Mutating a nanobody against a Clostridium transglycosylase

The target is a Clostridium protein annotated as a transglycosylase, possibly just one domain of it. The binding site spans helices in its C-terminal half and strands and loops nearer its N-terminus.

Target sequence: MKVYCDKCNKEFEINLLVEKVKGDVRRVYFKCPGCNTKYTSYYLNNKIEQRQLKMQKLMSNSAKLYVGSEKYLKNIEKLKNLTEENRVDMKRLKEMFGE

Starting nanobody: QVQLVESGGGLVQAGGSLRLSCAASESISIFLIMGWFRQAPGPEREFVATIDSVFDNKYYRNSVKGRFTISRDNAKNTVYLQMNNMKPEDTAVYYCAAGLSLRGGSSDGFDYWGQGTQVTVSS

Structure prediction before any mutation:
Amino acid sequence: MKVYCDKCNKEFEINLLVEKVKGDVRRVYFKCPGCNTKYTSYYLNNKIEQRQLKMQKLMSNSAKLYVGSEKYLKNIEKLKNLTEENRVDMKRLKEMFGE
Amino acid sequence: QVQLVESGGGLVQAGGSLRLSCAASESISIFLIMGWFRQAPGPEREFVATIDSVFDNKYYRNSVKGRFTISRDNAKNTVYLQMNNMKPEDTAVYYCAAGLSLRGGSSDGFDYWGQGTQVTVSS
């Protein structure tokens, strides 16, 4: 994904980097290669990452089920709930550790 | 399995407009990010636009800013790309994509892809 730096106006490809913030909280960010300005994309913790793995597994398992079956529908509902939990947690981490 | 289906492609004259739709077979609320990519004759898919469902941030390729608008309608399970003031360089197959995590703007950050819809801009 190409963006423009709002400080030096250089166009560049985003390359995501990760750094520790506090405890298990990590910041995902990128830098302008021209002026080294840092841009924060989002925050993660271990709970969010574990939910993402669970969501991927649920989606993979759902591909093996009849669409509309009871198991399929339960898996889709679980996915919705896990995604919403991650939305809430990502917003909370940004409020706590964002600038 | 969850499927994404694009529609609204076609032939348009330069300066014209098209609206692409991407319908999901399940609620789009299961995705943290959705977007549009395109592939012209050549080696790589390029990013066009993304929208996340966490912060409602929209990101655009610089060459389409001010001309294209991404939007989502959760009630219709659909993501749209409104393409205005189209140019011959916009000619491509357009792909809808969706992801379960916010992994950034590369195609590697998207888990699900549509089959594509052809958009052709004549001069």

Numbering is sequential along each chain, not by an antibody scheme. All structures and binding effects here are computed, not observed. Each variant is built on and compared with the parent sequence, the best design up to that point.

What do F31K in CDR1 and L100V in CDR3 do together? Result: predicted binding is greatly reduced. In the parent, the binder's Phe31 hydrogen-bonds through its backbone to target Arg87, and its Leu100 rests against target Met55, Gln56 and Met59. The variant cannot be placed reliably. Lysine may repel the arginine, and valine may fall short of the helix, but their effects cannot be separated.

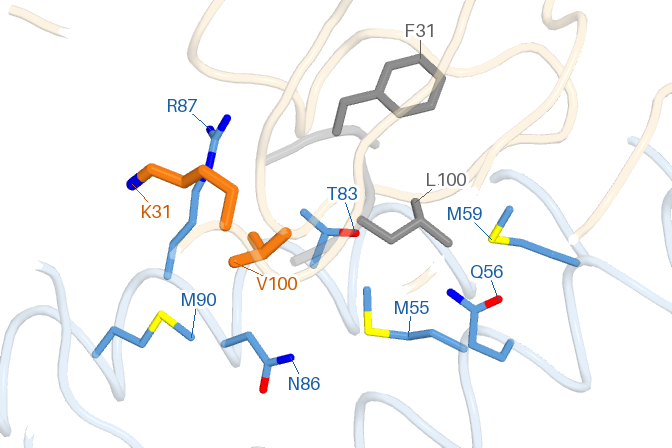
F31K and L100V near target Met55, Met59 and Arg87, with old side chains gray, new ones orange and target residues blue. The close-ups each come from a single predicted structure, whose polar contacts are dashed; the description keeps to bonds found in a majority of the models.

How does S29W in CDR1 fare with V54D in CDR2? Result: the variant is far less likely to bind, by the model, and has no dependable pose. The binder's Ser29 had a backbone hydrogen bond to target Arg87, and its Val54 touched target Met90. Added bulk, or a charge against that nonpolar methionine, could be responsible.

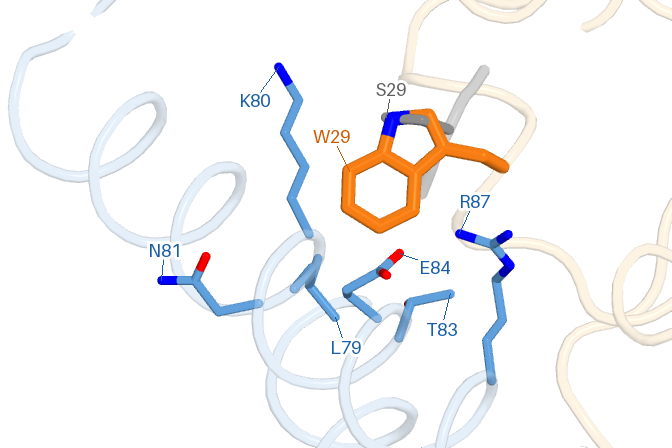
S29W near target Lys80, Thr83 and Arg87.

What about S29D alone? Result: predicted affinity increases, and this becomes the parent sequence. Like serine, the binder's Asp29 bonds to target Arg87 through its backbone, so the contacts do not explain the gain. Its negative charge plausibly suits the nearby target Lys80 and Arg87.

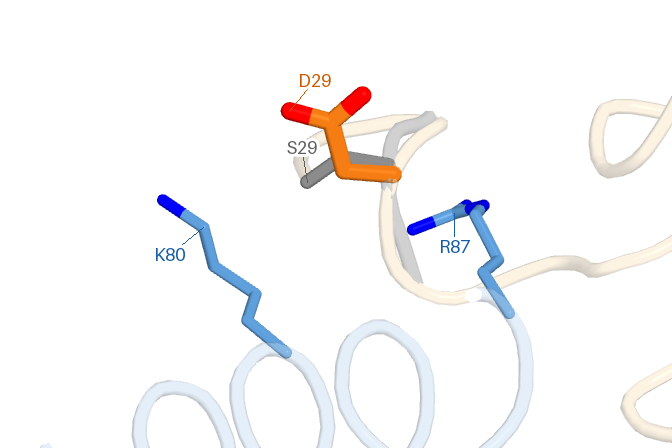
S29D beside target Lys80 and Arg87.

What follows from S101Q and L102Y in CDR3? Result: the variant underperforms in silico. The binder's Gln101 touches target Gln52, as serine did. Its Tyr102 still meets target Tyr42 but lacks leucine's backbone hydrogen bond there and its contact with target Met90. Leucine may fit better, though neither mutation is tested alone.

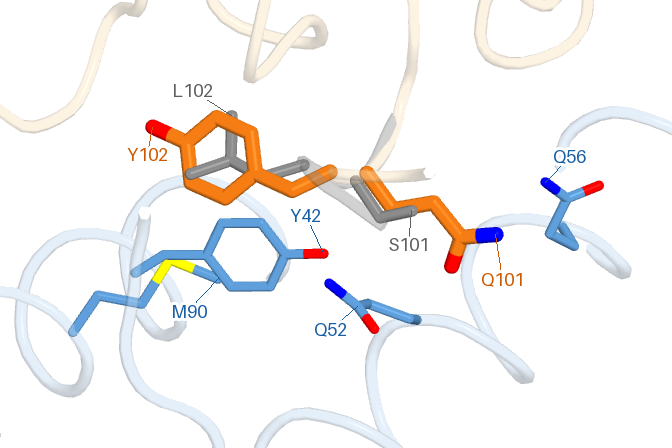
S101Q and L102Y among target Tyr42, Gln52 and Met90.

What happens with K58T in CDR2 and S106Y in CDR3? Result: predicted binding is improved, and both are carried forward. Binder position 58 has no lasting target contact before or after. Ser106 had none either, whereas the binder's Tyr106 lies against target Met1, Ile14, Leu16, Ser41 and Tyr42. Covering this largely nonpolar patch is a plausible benefit, but K58T may also contribute.

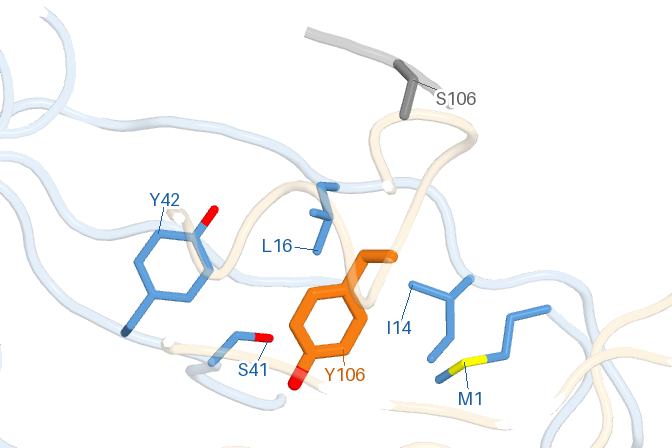
S106Y with target Met1, Ile14, Leu16, Ser41 and Tyr42, the old binder overlaid on the new pose.

How does L32F in CDR1 compare? Result: it is expected to be a much weaker binder. The binder's Phe32 keeps leucine's contacts with target Thr83 and Met90 and adds Met55 and Asn86. However, the binder's Phe31, Val54 and Leu100 lose touch with target Met59, Arg87 and Met55, respectively. The larger ring seems to displace other interface residues.

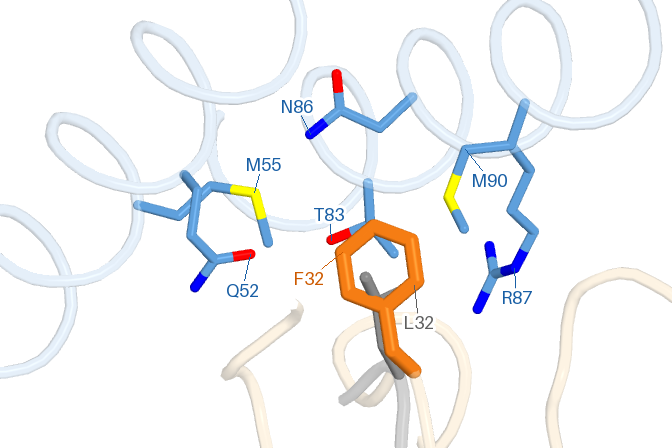
L32F among target Met55, Thr83, Asn86 and Met90.

What do D29Y and S53G do? Result: predicted affinity decreases sharply, and no trustworthy pose emerges. The binder's Asp29 and Ser53, the latter in CDR2, both hydrogen-bonded to target Arg87. Removing a negative charge and a hydroxyl may undermine that anchor. Both aromatics tried at position 29 fare badly, though always with a second mutation.

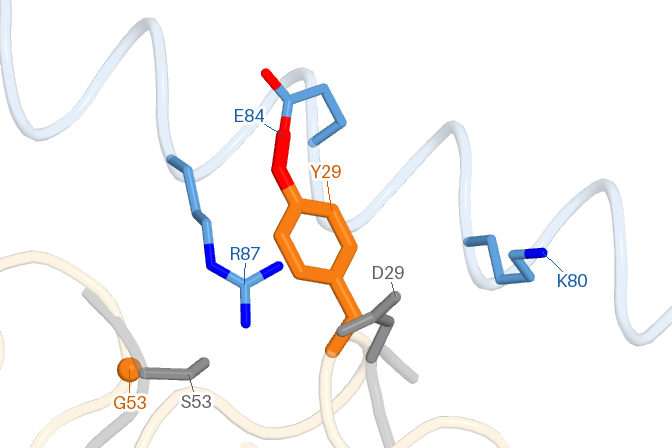
D29Y and S53G near target Lys80, Glu84 and Arg87.

What if L32F comes with S27D, also in CDR1? Result: predicted binding is again greatly reduced. The binder's Asp27 forms a salt bridge with target Lys80, which serine merely touched. Phe32 again reaches target Met55 and Asn86, while the binder's Phe31 and Leu100 lose contacts along the Met55 helix. L32F alone does similar damage, so the value of S27D remains open.

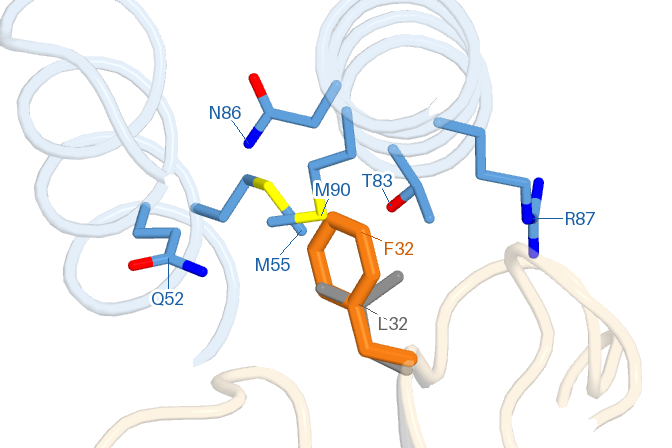
L32F, in the variant with S27D, near target Met55, Thr83 and Met90.

What is the effect of Y106L and Y112H in CDR3? Result: predicted binding is essentially unchanged, and the parent stays. The binder's Leu106 keeps target Met1, Ile14 and Leu16 but gives up Ser41 and Tyr42. Its His112 touches target Met59, as tyrosine did. Nonpolar coverage at position 106 may be enough without a ring.

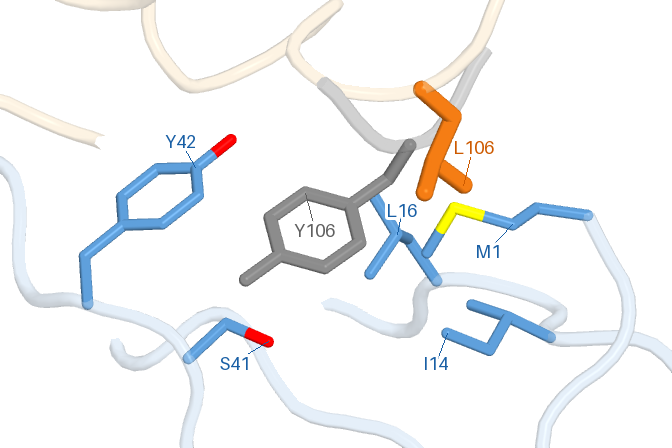
Y106L near target Met1, Ile14 and Leu16.

How do E26M in CDR1 and S53R perform? Result: the variant underperforms badly in silico. The binder's Met26 keeps target Ile76 but loses glutamate's hydrogen bond and packing with target Tyr72. Its Arg53 gains a salt bridge with target Glu84, yet puts positive charge beside target Arg87, where serine hydrogen-bonded. The binder's Asp29 and Phe31 also lose their bonds to Arg87. Repulsion is a reasonable suspect, although E26M may share the blame.

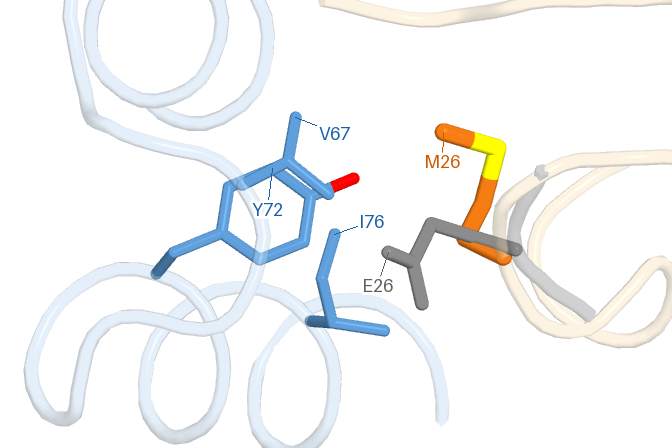
E26M near target Val67, Tyr72 and Ile76.

What does I30L in CDR1 change? Result: the variant is less likely to bind, by the model. The binder's Leu30 retains contact with target Leu79 and Lys80 and the backbone hydrogen bond to Thr83, but loses Met59. The binder's Gln1, Val2 and Ser27 also lose contacts. These side chains are the same size, so isoleucine's branching probably fits better.

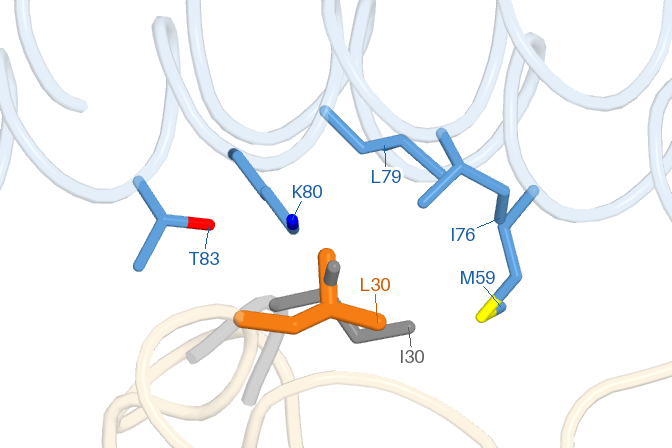
I30L among target Met59, Leu79, Lys80 and Thr83.

What about Y106F? Result: predicted affinity holds about level, and tyrosine is kept. The binder's Phe106 touches target Met1 and Ile14 but no longer Leu16, Ser41 or Tyr42. Neither those extra contacts nor the hydroxyl appears essential.

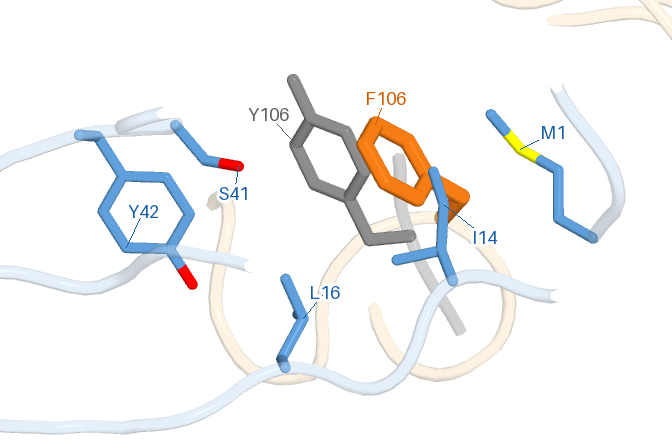
Y106F near target Met1, Ile14, Leu16 and Tyr42.

What comes of M34V in CDR1? Result: the variant is expected to be a stronger binder and becomes the parent. Neither side chain contacts the target consistently, and the binder's Ser53 even loses its backbone hydrogen bond to target Arg87. The contacts do not explain the gain, which might reflect packing within the nanobody.

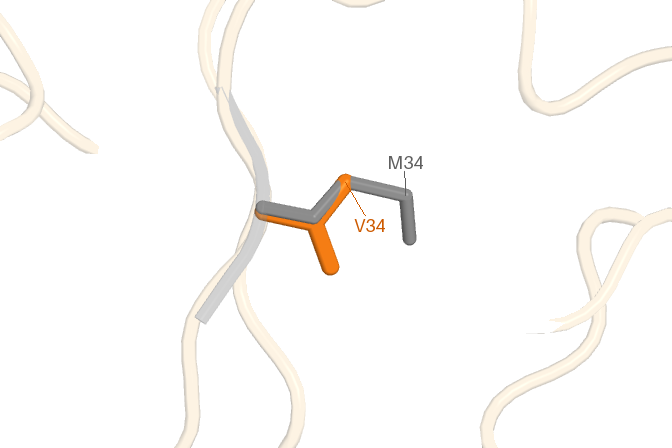
M34V, with no target residue close enough to be drawn.

How do S53T and F55Y in CDR2 fare? Result: the variant outperforms its parent in silico, and both mutations are kept. The binder's Thr53 keeps serine's hydrogen bond to target Arg87 and restores the backbone one. Its Tyr55 retains phenylalanine's packing on target Met90, Lys91 and Lys94, adds Tyr42, and hydrogen-bonds to the backbones of target Tyr43 and Met90. The new hydroxyl may tie the ring to both strand and helix.

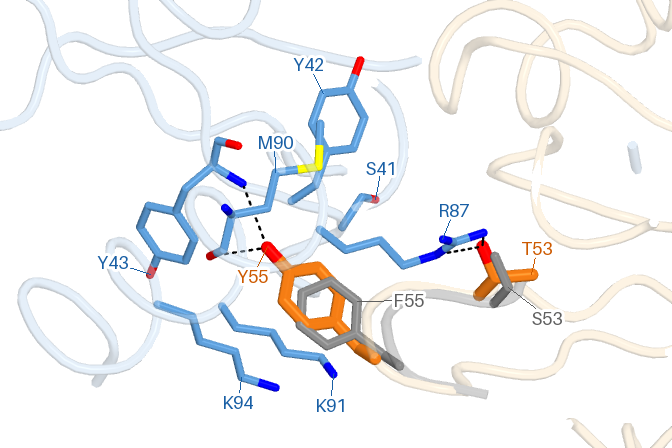
S53T and F55Y with target Tyr42, Tyr43, Arg87, Met90 and Lys94.

What does the reversion T53S do? Result: predicted binding is about the same, so threonine stays. The binder's Ser53 still hydrogen-bonds to target Arg87, although the backbone bond goes. Either small hydroxyl side chain seems adequate, which points to F55Y as the main source of the preceding gain.

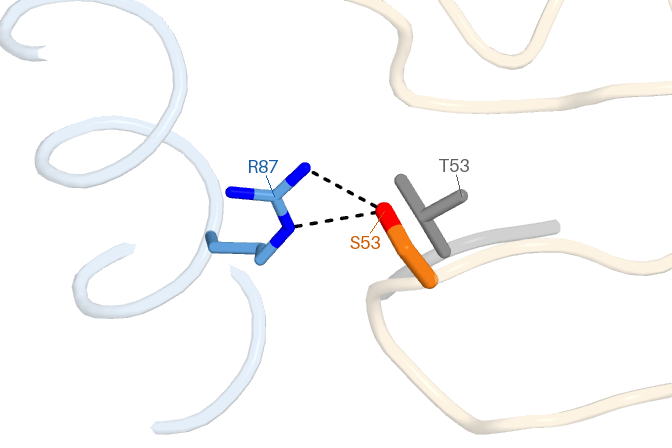
T53S beside target Arg87.

What happens with Y55F and Y106F together? Result: predicted affinity decreases, and the parent is retained. The binder's Phe55 keeps only target Lys91 and Lys94, losing the hydrogen bonds and the packing on Tyr42 and Met90. Its Phe106 keeps the patch around target Ile14, apart from Tyr42. Since Y106F was neutral in an earlier parent, the missing hydroxyl at position 55 is the likelier cause.

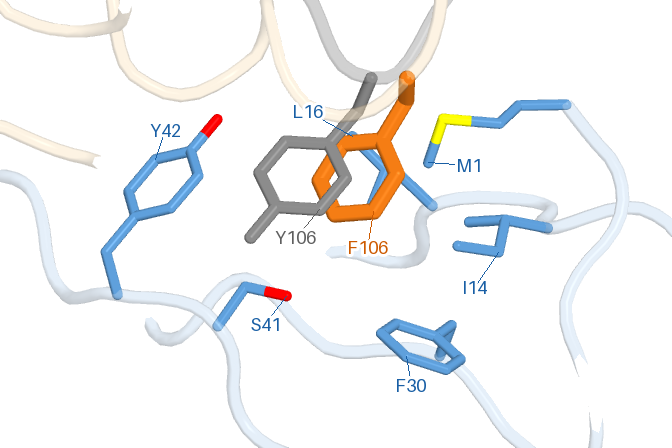
Y106F, in the variant with Y55F, near target Met1, Ile14, Leu16 and Ser41.

The best design overall carries S29D, M34V, S53T, F55Y, K58T and S106Y. It is predicted to bind far better than the starting nanobody, with a confidently modelled interface.

Final nanobody: QVQLVESGGGLVQAGGSLRLSCAASESIDIFLIVGWFRQAPGPEREFVATIDTVYDNTYYRNSVKGRFTISRDNAKNTVYLQMNNMKPEDTAVYYCAAGLSLRGGYSDGFDYWGQGTQVTVSS

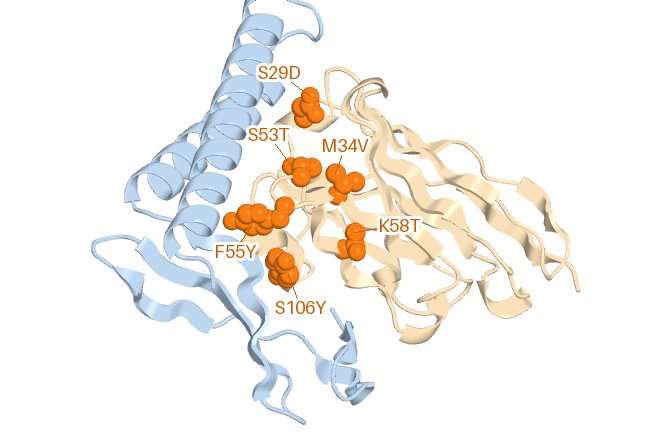
The final complex, with the target pale blue, the binder pale orange and side chains that differ from the start as orange spheres.

The predictions favor a binder that surrounds target Arg87 with hydrogen bonds, from the backbones of its Asp29 and Phe31 and from serine or threonine at position 53. Along the target helices bearing Met59 and Thr83, they prefer isoleucine at binder position 30 and leucine at 32. Binder position 55 does best with tyrosine, which reaches the target backbone at Tyr43 and Met90. At binder position 106, tyrosine, phenylalanine or leucine can cover target Met1 and Ile14. Valine is favored at 34, away from the target. The binder's Glu26, Leu100 and Leu102 are worth keeping, though they were only changed in pairs.

The predictions argue against phenylalanine at binder position 32 and leucine at 30. Less certainly, they discourage aromatics at 29, positive charge near target Arg87 and negative charge against target Met90.